# Substitutions in a nanobody against a VbhA domain antitoxin

The target, an antitoxin VbhA domain-containing protein from Sphingomonadaceae: MNANTPFPAPRPAISAAERARREKAVSFARGSVRYEGGILTDEIERINARFIAGELTTEEFVSAVGASDTARLG

The starting binder, a 126-residue nanobody: QVQLQESGGGLVQAGGSLRLSCAASGSNFNFFRMGWYRQAPGKEREFVAGIFIIGGSLYADSVKGRFTISRDNAKNTVYLQMNSLKPEDTAVYYCAVNPEPFTEEEFKSARGPGYWGQGTQVTVSS

The two are predicted to dock like this:
Amino acid sequence: MNANTPFPAPRPAISAAERARREKAVSFARGSVRYEGGILTDEIERINARFIAGELTTEEFVSAVGASDTARLG
Amino acid sequence: QVQLQESGGGLVQAGGSLRLSCAASGSNFNFFRMGWYRQAPGKEREFVAGIFIIGGSLYADSVKGRFTISRDNAKNTVYLQMNSLKPEDTAVYYCAVNPEPFTEEEFKSARGPGYWGQGTQVTVSS
């Protein structure tokens, strides 16, 4: 009922420093997956890229990743 | 606002197994990382294991190969399967969560997780 925005709303650009921090944080987590012999799905990497680019807030990012794992199991 | 409820601690013989659980409640949101820390008497709290929402696990060297962390994102719950337990694993085990992404440098700093549980005692006897 409440999913009425199919695209992210425009939002203020994030700073270059924040983009770099987001890249490092995602890279840290991705490294853990690779160390275990896994690979992130294309969907998760698209969500990662949007977060790094500043298109998603932190809350939106975490929610989108969580929904990808749980909703797609059905 | 967020409450963390640990369970599964107790007394176990050396070589035995325990499974810890930690459920997050009081909010309807996911966490970037969930994990476990422990503190033995007279020692500083130390990282044990963590798991990222995008996948991937981290382990302290002292527990690699013996402990396995997993999570259920739908329930906001993290589990720690502890096998081949040793007396030196005796400690209070704390659940901890980070709602926001963090870098490796931030992980190594003293800033730590955003929310902590109250802890559950694990005692491993000979």
């Amino acid at each position: 009922m409440n999913a009425n925005t199919p695209f992210p709303a425009p939002r203020p650009a994030i700073s270059a420093a924040e983009r770099a921090r987001r890249e490092k944080a995602v890279s840290f987590a991705r490294g853990s997956v690779r160390y275990e012999g896994g690979i992130l799905t294309d969907e998760i990497e698209r969500i990662n890229a949007r977060f790094i680019a500043g298109e998603l807030t932190t809350e939106e990012f975490v929610s989108a990743v969580g929904a990808s794992d749980t909703a797609r199991l059905g | 606002q967020v409450q963390l409820q640990e369970s599964g601690g107790g007394l176990v013989q050396a070589g035995g197994s325990l499974r810890l659980s930690c459920a997050a409640s009081g909010s309807n949101f996911n966490f970037f990382r969930m994990g476990w820390y422990r503190q033995a008497p007279g020692k500083e709290r130390e990282f044990v294991a963590g798991i990222f929402i995008i996948g991937g696990s981290l382990y302290a060297d002292s527990v690699k190969g013996r402990f396995t962390i997993s999570r259920d994102n739908a329930k906001n719950t993290v589990y720690l399967q502890m096998n081949s337990l040793k007396p030196e694993d005796t400690a209070v085990y704390y659940c901890a969560v980070n709602p926001e992404p963090f870098t490796e440098e931030e992980f190594k700093s003293a800033r730590g997780p955003g929310y902590w549980g109250q802890g559950t005692q694990v005692t491993v006897s000979s």

Numbering is sequential along each chain rather than by an antibody scheme. Structures and outcomes alike were computed, so prediction, not experiment, decided every comparison.

## The site

The site was mostly helical, with a hydrophobic surface that included target F28, A29, F51, F61 and V65, and charges at target R21 and E36. From the binder's CDR2, F52, I53 and I54 lay against this surface, while S57 hydrogen-bonded to target E36. From CDR3, P101 rested on target F51, T58 and F61, and E106 formed a salt bridge with target R21.

Every substitution was made in the binder, starting from the best design so far, called the parent sequence.

## Trial 1: I53V/E104V

Relative to the parent sequence, I53V/E104V seemed to leave predicted complex formation unaffected, and it was not kept. Binder I53 had touched target V62, V65 and G66, whereas the shorter valine reached only V65. Binder V104 met target F28 as the glutamate had, suggesting that this contact needed no charge.

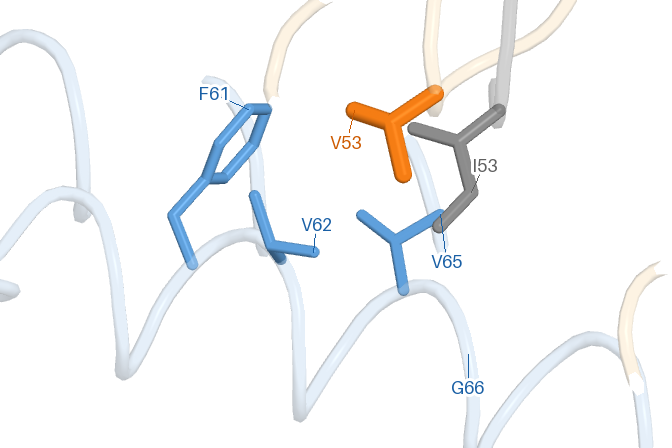
I53V, with the old side chain in gray, the new one in orange, and target F61, V62, V65 and G66 in blue. Only one of the repeated predictions is pictured each time, with dashes for its possible hydrogen bonds; the discussion ignores those that don't recur across predictions.

## Trial 2: G56N

Given G56N, binding was expected to diminish. Binder G56 had grazed target S32, V33 and E36, and the variant could not be placed reliably. A side chain may have crowded this stretch of helix, or the loop may have needed glycine's backbone freedom.

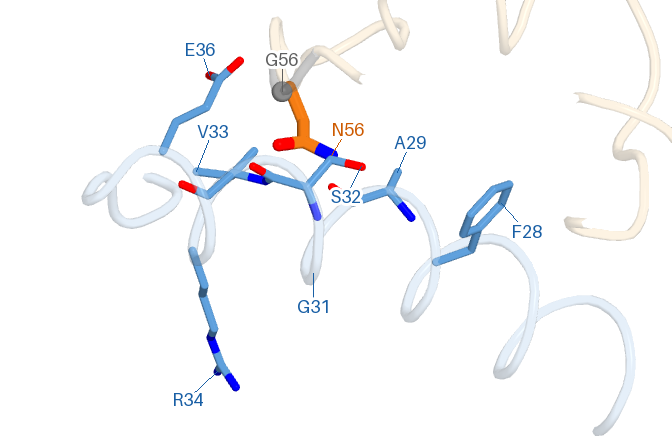
G56N laid onto the parent's pose, near target S32, V33 and E36.

## Trial 3: G56Y/P101F/T103Y

In the G56Y/P101F/T103Y variant, the binder's modelled hold on the target was weaker. Binder G56 had lain near target S32, P101 against F51 and F61, and T103 against R21, K24 and A25. Aromatic rings plausibly overfilled these spaces, but the resulting pose was uncertain and no single substitution could be blamed.

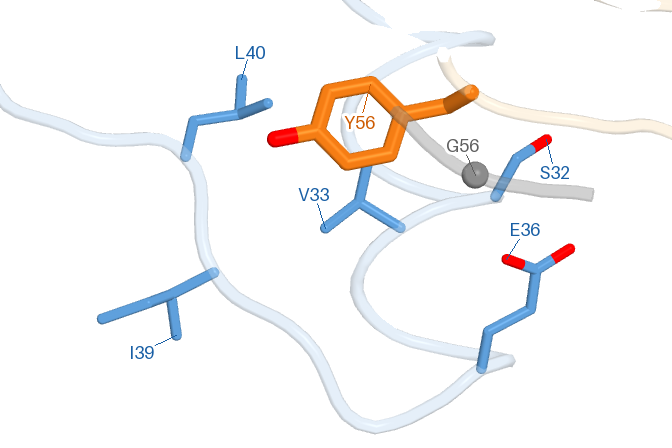
G56Y with target S32, V33, E36, I39 and L40.

## Trial 4: I53L/P101V/F102P

I53L/P101V/F102P was a predicted gain for binding and became the parent sequence. Binder L53 retained only target V65. Binder V101 kept the backbone hydrogen bond to target R21 and exchanged T58 for A25, while binder P102 largely gave up the phenylalanine's contact with target F28. Nearby, binder E100 gained a salt bridge to target R21. Proline at 102 may have set the loop in a useful shape, although its effect was not isolated.

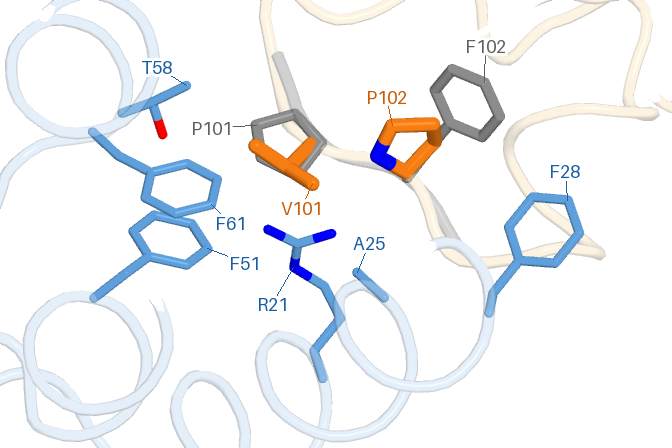
P101V and F102P with target R21, A25, F28, F51, T58 and F61.

## Trial 5: F32Y

With F32Y, the binder likely ranked alongside the parent sequence in predicted binding, and phenylalanine stayed. Binder F32 had contacted target A29, F61, V62 and V65, while tyrosine made no consistent contact. The contacts did not explain why that loss was tolerated.

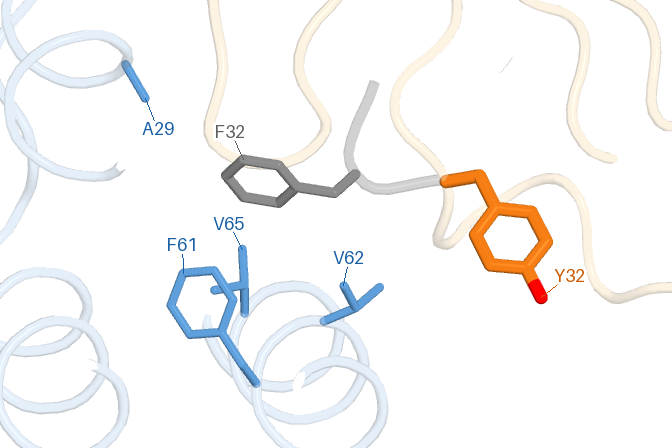
F32Y with target A29, F61, V62 and V65.

## Trial 6: T103F

All told, the T103F variant was predicted to bind far more weakly. Binder T103 had sat against target K24 and A25, and with phenylalanine no dependable pose emerged. The ring was probably too large for a position so near the helix.

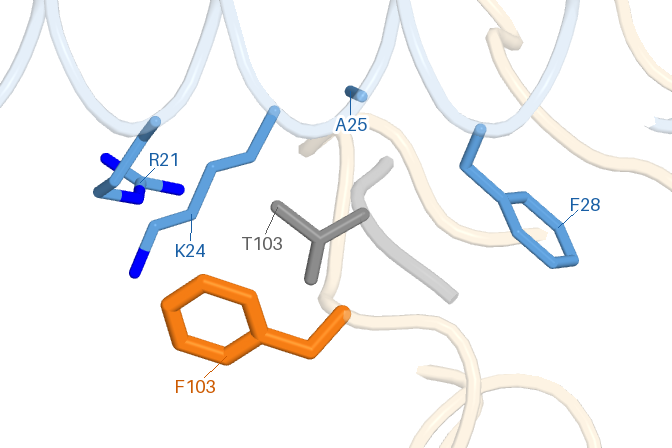
T103F with target R21, K24, A25 and F28.

## Trial 7: V101P

Relative to the parent sequence, V101P seemed to favor complex formation in the model, and this reversion was carried forward. Both residues contacted target A25, F51 and F61 and made a backbone hydrogen bond to R21, while binder E100 now regained target T58. With contacts so similar, proline's rigidity was a plausible cause. The gain in trial 4 therefore probably came from I53L, F102P or both.

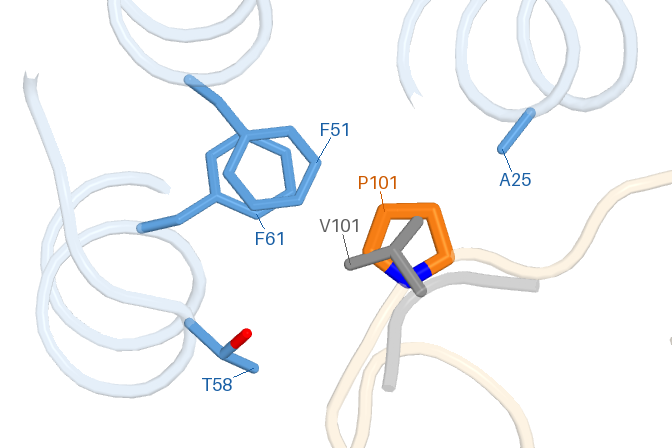
V101P with target A25, F51, T58 and F61.

## Trial 8: F107L

Given F107L, the model expected improved binding, and leucine entered the parent sequence. Both side chains leaned on target F28, so the contacts alone offered no explanation. Leucine may have fitted that ring better while remaining hydrophobic.

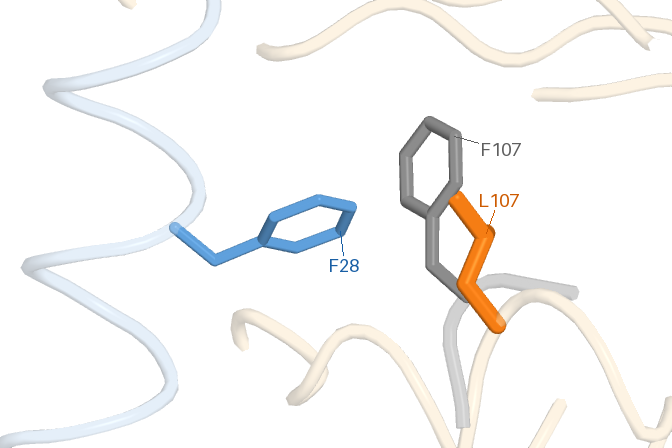
F107L beside target F28.

## Trial 9: P101L/T103V

In the P101L/T103V variant, the computed hold on the target was far weaker. Binder P101 had nestled against target A25, F51 and F61, and T103 against K24 and A25, but the variant's placement was unresolved. Leucine added bulk and flexibility, valine removed a hydroxyl, and either could have been responsible.

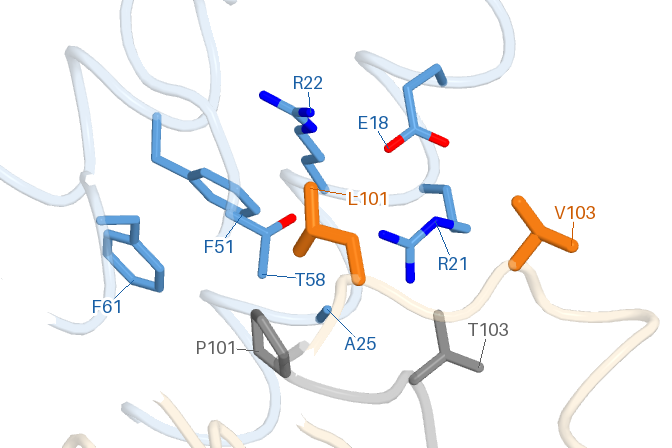
P101L/T103V laid onto the parent's pose, with target R21, A25, F51 and F61.

## Trial 10: G56K/E104I

G56K/E104I was a large predicted loss for binding. In this parent, binder G56 made a backbone hydrogen bond to target E36, and binder E104 touched target F28. The variant gave no trustworthy pose. Since G56N had hurt on its own and a variant containing E104V had been tolerated, lysine was the likelier cause.

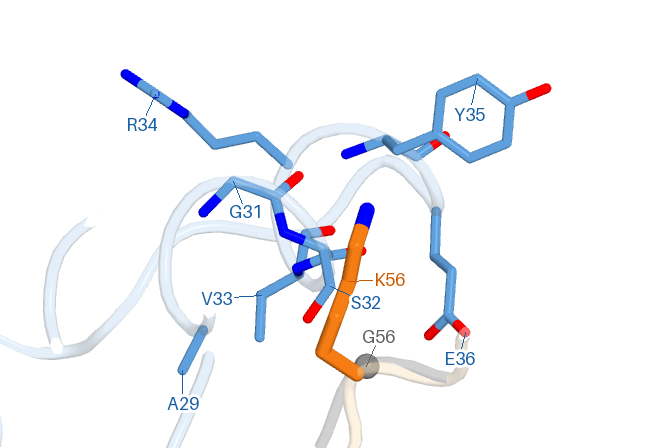
G56K laid onto the parent's pose, near target S32, V33 and E36.

## Trial 11: S57T

With S57T, predicted binding was about level with that of the parent sequence, which kept serine. Threonine preserved the backbone and side-chain hydrogen bonding to target E36. Both residues offer a hydroxyl to a carboxylate, and the extra methyl apparently added little.

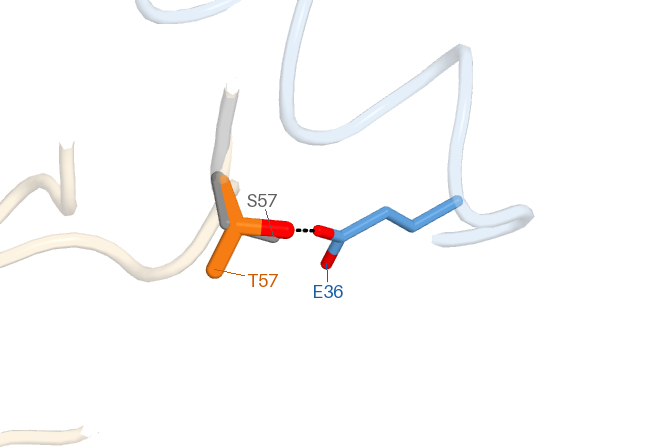
S57T beside target E36.

## Trial 12: F29K/G56R

Overall, the F29K/G56R variant bound far more weakly in the model. Binder K29 lost the phenylalanine's contact with target E59. Binder R56 reached target A29 but lacked glycine's backbone hydrogen bond to E36. Binder S57 also lost a hydrogen bond to target E36, and binder F52 and L58 left target S32. This suggested that arginine displaced CDR2, though F29K may have contributed to the decline.

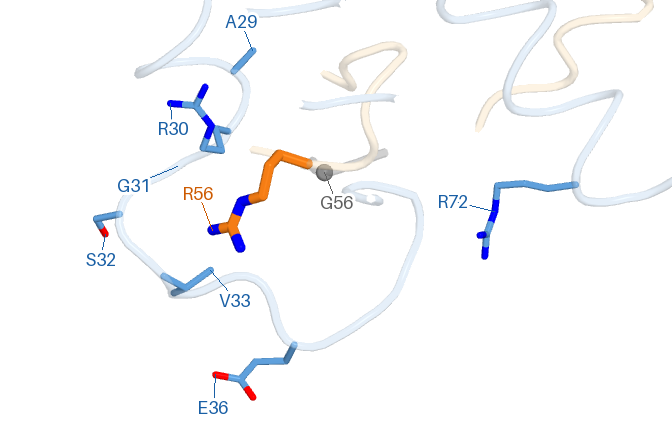
G56R with target A29, S32, V33, E36 and R72.

## Trial 13: L107T

Relative to the parent sequence, L107T seemed to strongly disfavor predicted complex formation. Threonine still touched target F28, but the binder's pose moved. Being smaller and more polar than leucine or phenylalanine, it probably covered the ring less well.

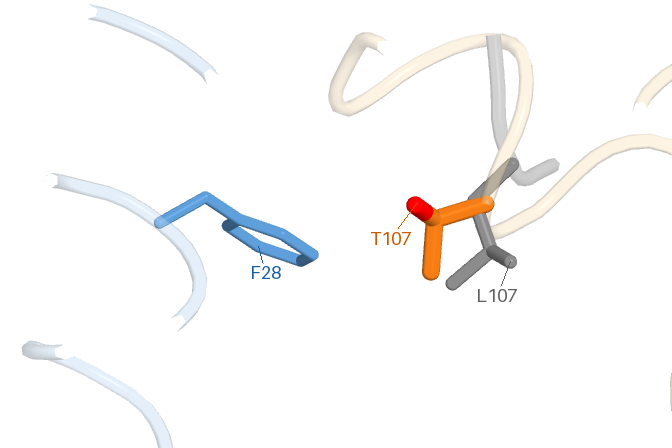
L107T beside target F28.

## Trial 14: P99F/T103S/E106G

Given P99F/T103S/E106G, binding was expected to fall sharply, and the complex could not be modelled with confidence. Binder P99 had only brushed target T58 and V62, T103 had met target K24 and A25, and E106 had paired with target R21. Glycine could not supply that salt bridge, but a looser loop or the loss of threonine's methyl may also have mattered.

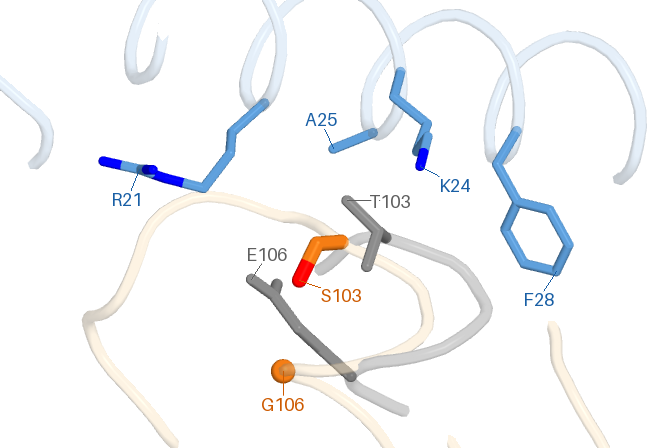
T103S and E106G with target R21, K24, A25 and F28.

## Trial 15: L53I/L58V

In the L53I/L58V variant, the predicted hold on the target was stronger, and both substitutions were kept. Binder residue 53, isoleucine once more, traded target V62 and V65 for G66. Binder V58 kept target F28 but released S32, and binder I54 lost target A29 and V33. These sparser contacts did not account for the gain, and neither substitution was tested alone.

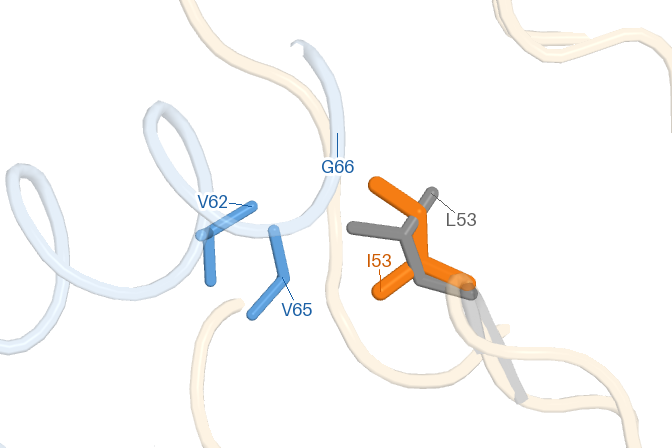
L53I with target V62, V65 and G66.

## Trial 16: I53E

I53E was a large loss for computed binding. Binder I53 had rested on target G66, whereas the variant had no well-defined pose. Valine, leucine and isoleucine had all been accommodated here, so the likely cost was burying a charge against a nonpolar patch.

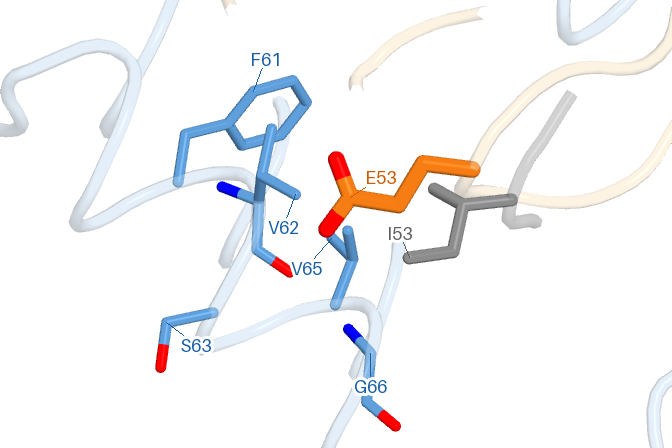
I53E laid onto the parent's pose, near target V62, V65 and G66.

## The final design

The best design, from trial 15: QVQLQESGGGLVQAGGSLRLSCAASGSNFNFFRMGWYRQAPGKEREFVAGIFIIGGSVYADSVKGRFTISRDNAKNTVYLQMNSLKPEDTAVYYCAVNPEPPTEEELKSARGPGYWGQGTQVTVSS

It differed from the start by L58V/F102P/F107L, was predicted to bind far better, and had a confidently modelled interface.

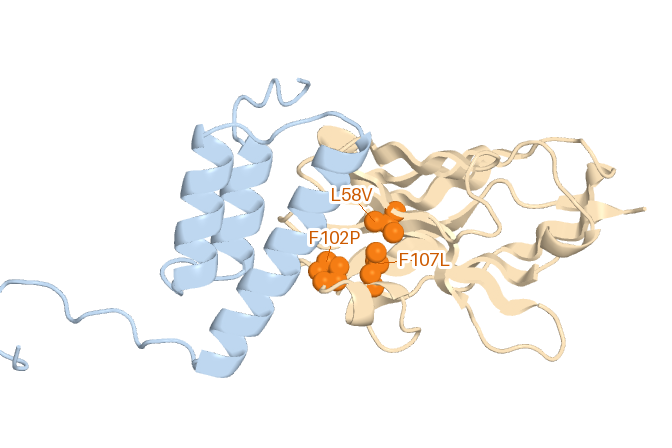
The final complex, with the target in pale blue, the binder in pale orange, and binder V58, P102 and L107 as orange spheres.

## What this target wants from a binder

The predictions favored hydrophobic binder side chains around target F28: F52, V58 and L107, where leucine outranked both phenylalanine and threonine. They also favored aliphatic residues at binder 53 and 54, by target G66 and V65. In CDR3, proline was preferred at 101, against target F51 and F61, and the best design followed it with P102 and a compact T103. Its polar anchors were a hydroxyl at binder 57 for target E36, and acidic binder E100 and E106 for target R21.

The predictions argued against an aromatic ring at binder 103, a negative charge at 53 and a small polar residue at 107. They also favored leaving binder G56 alone, since every variant that replaced it fared worse.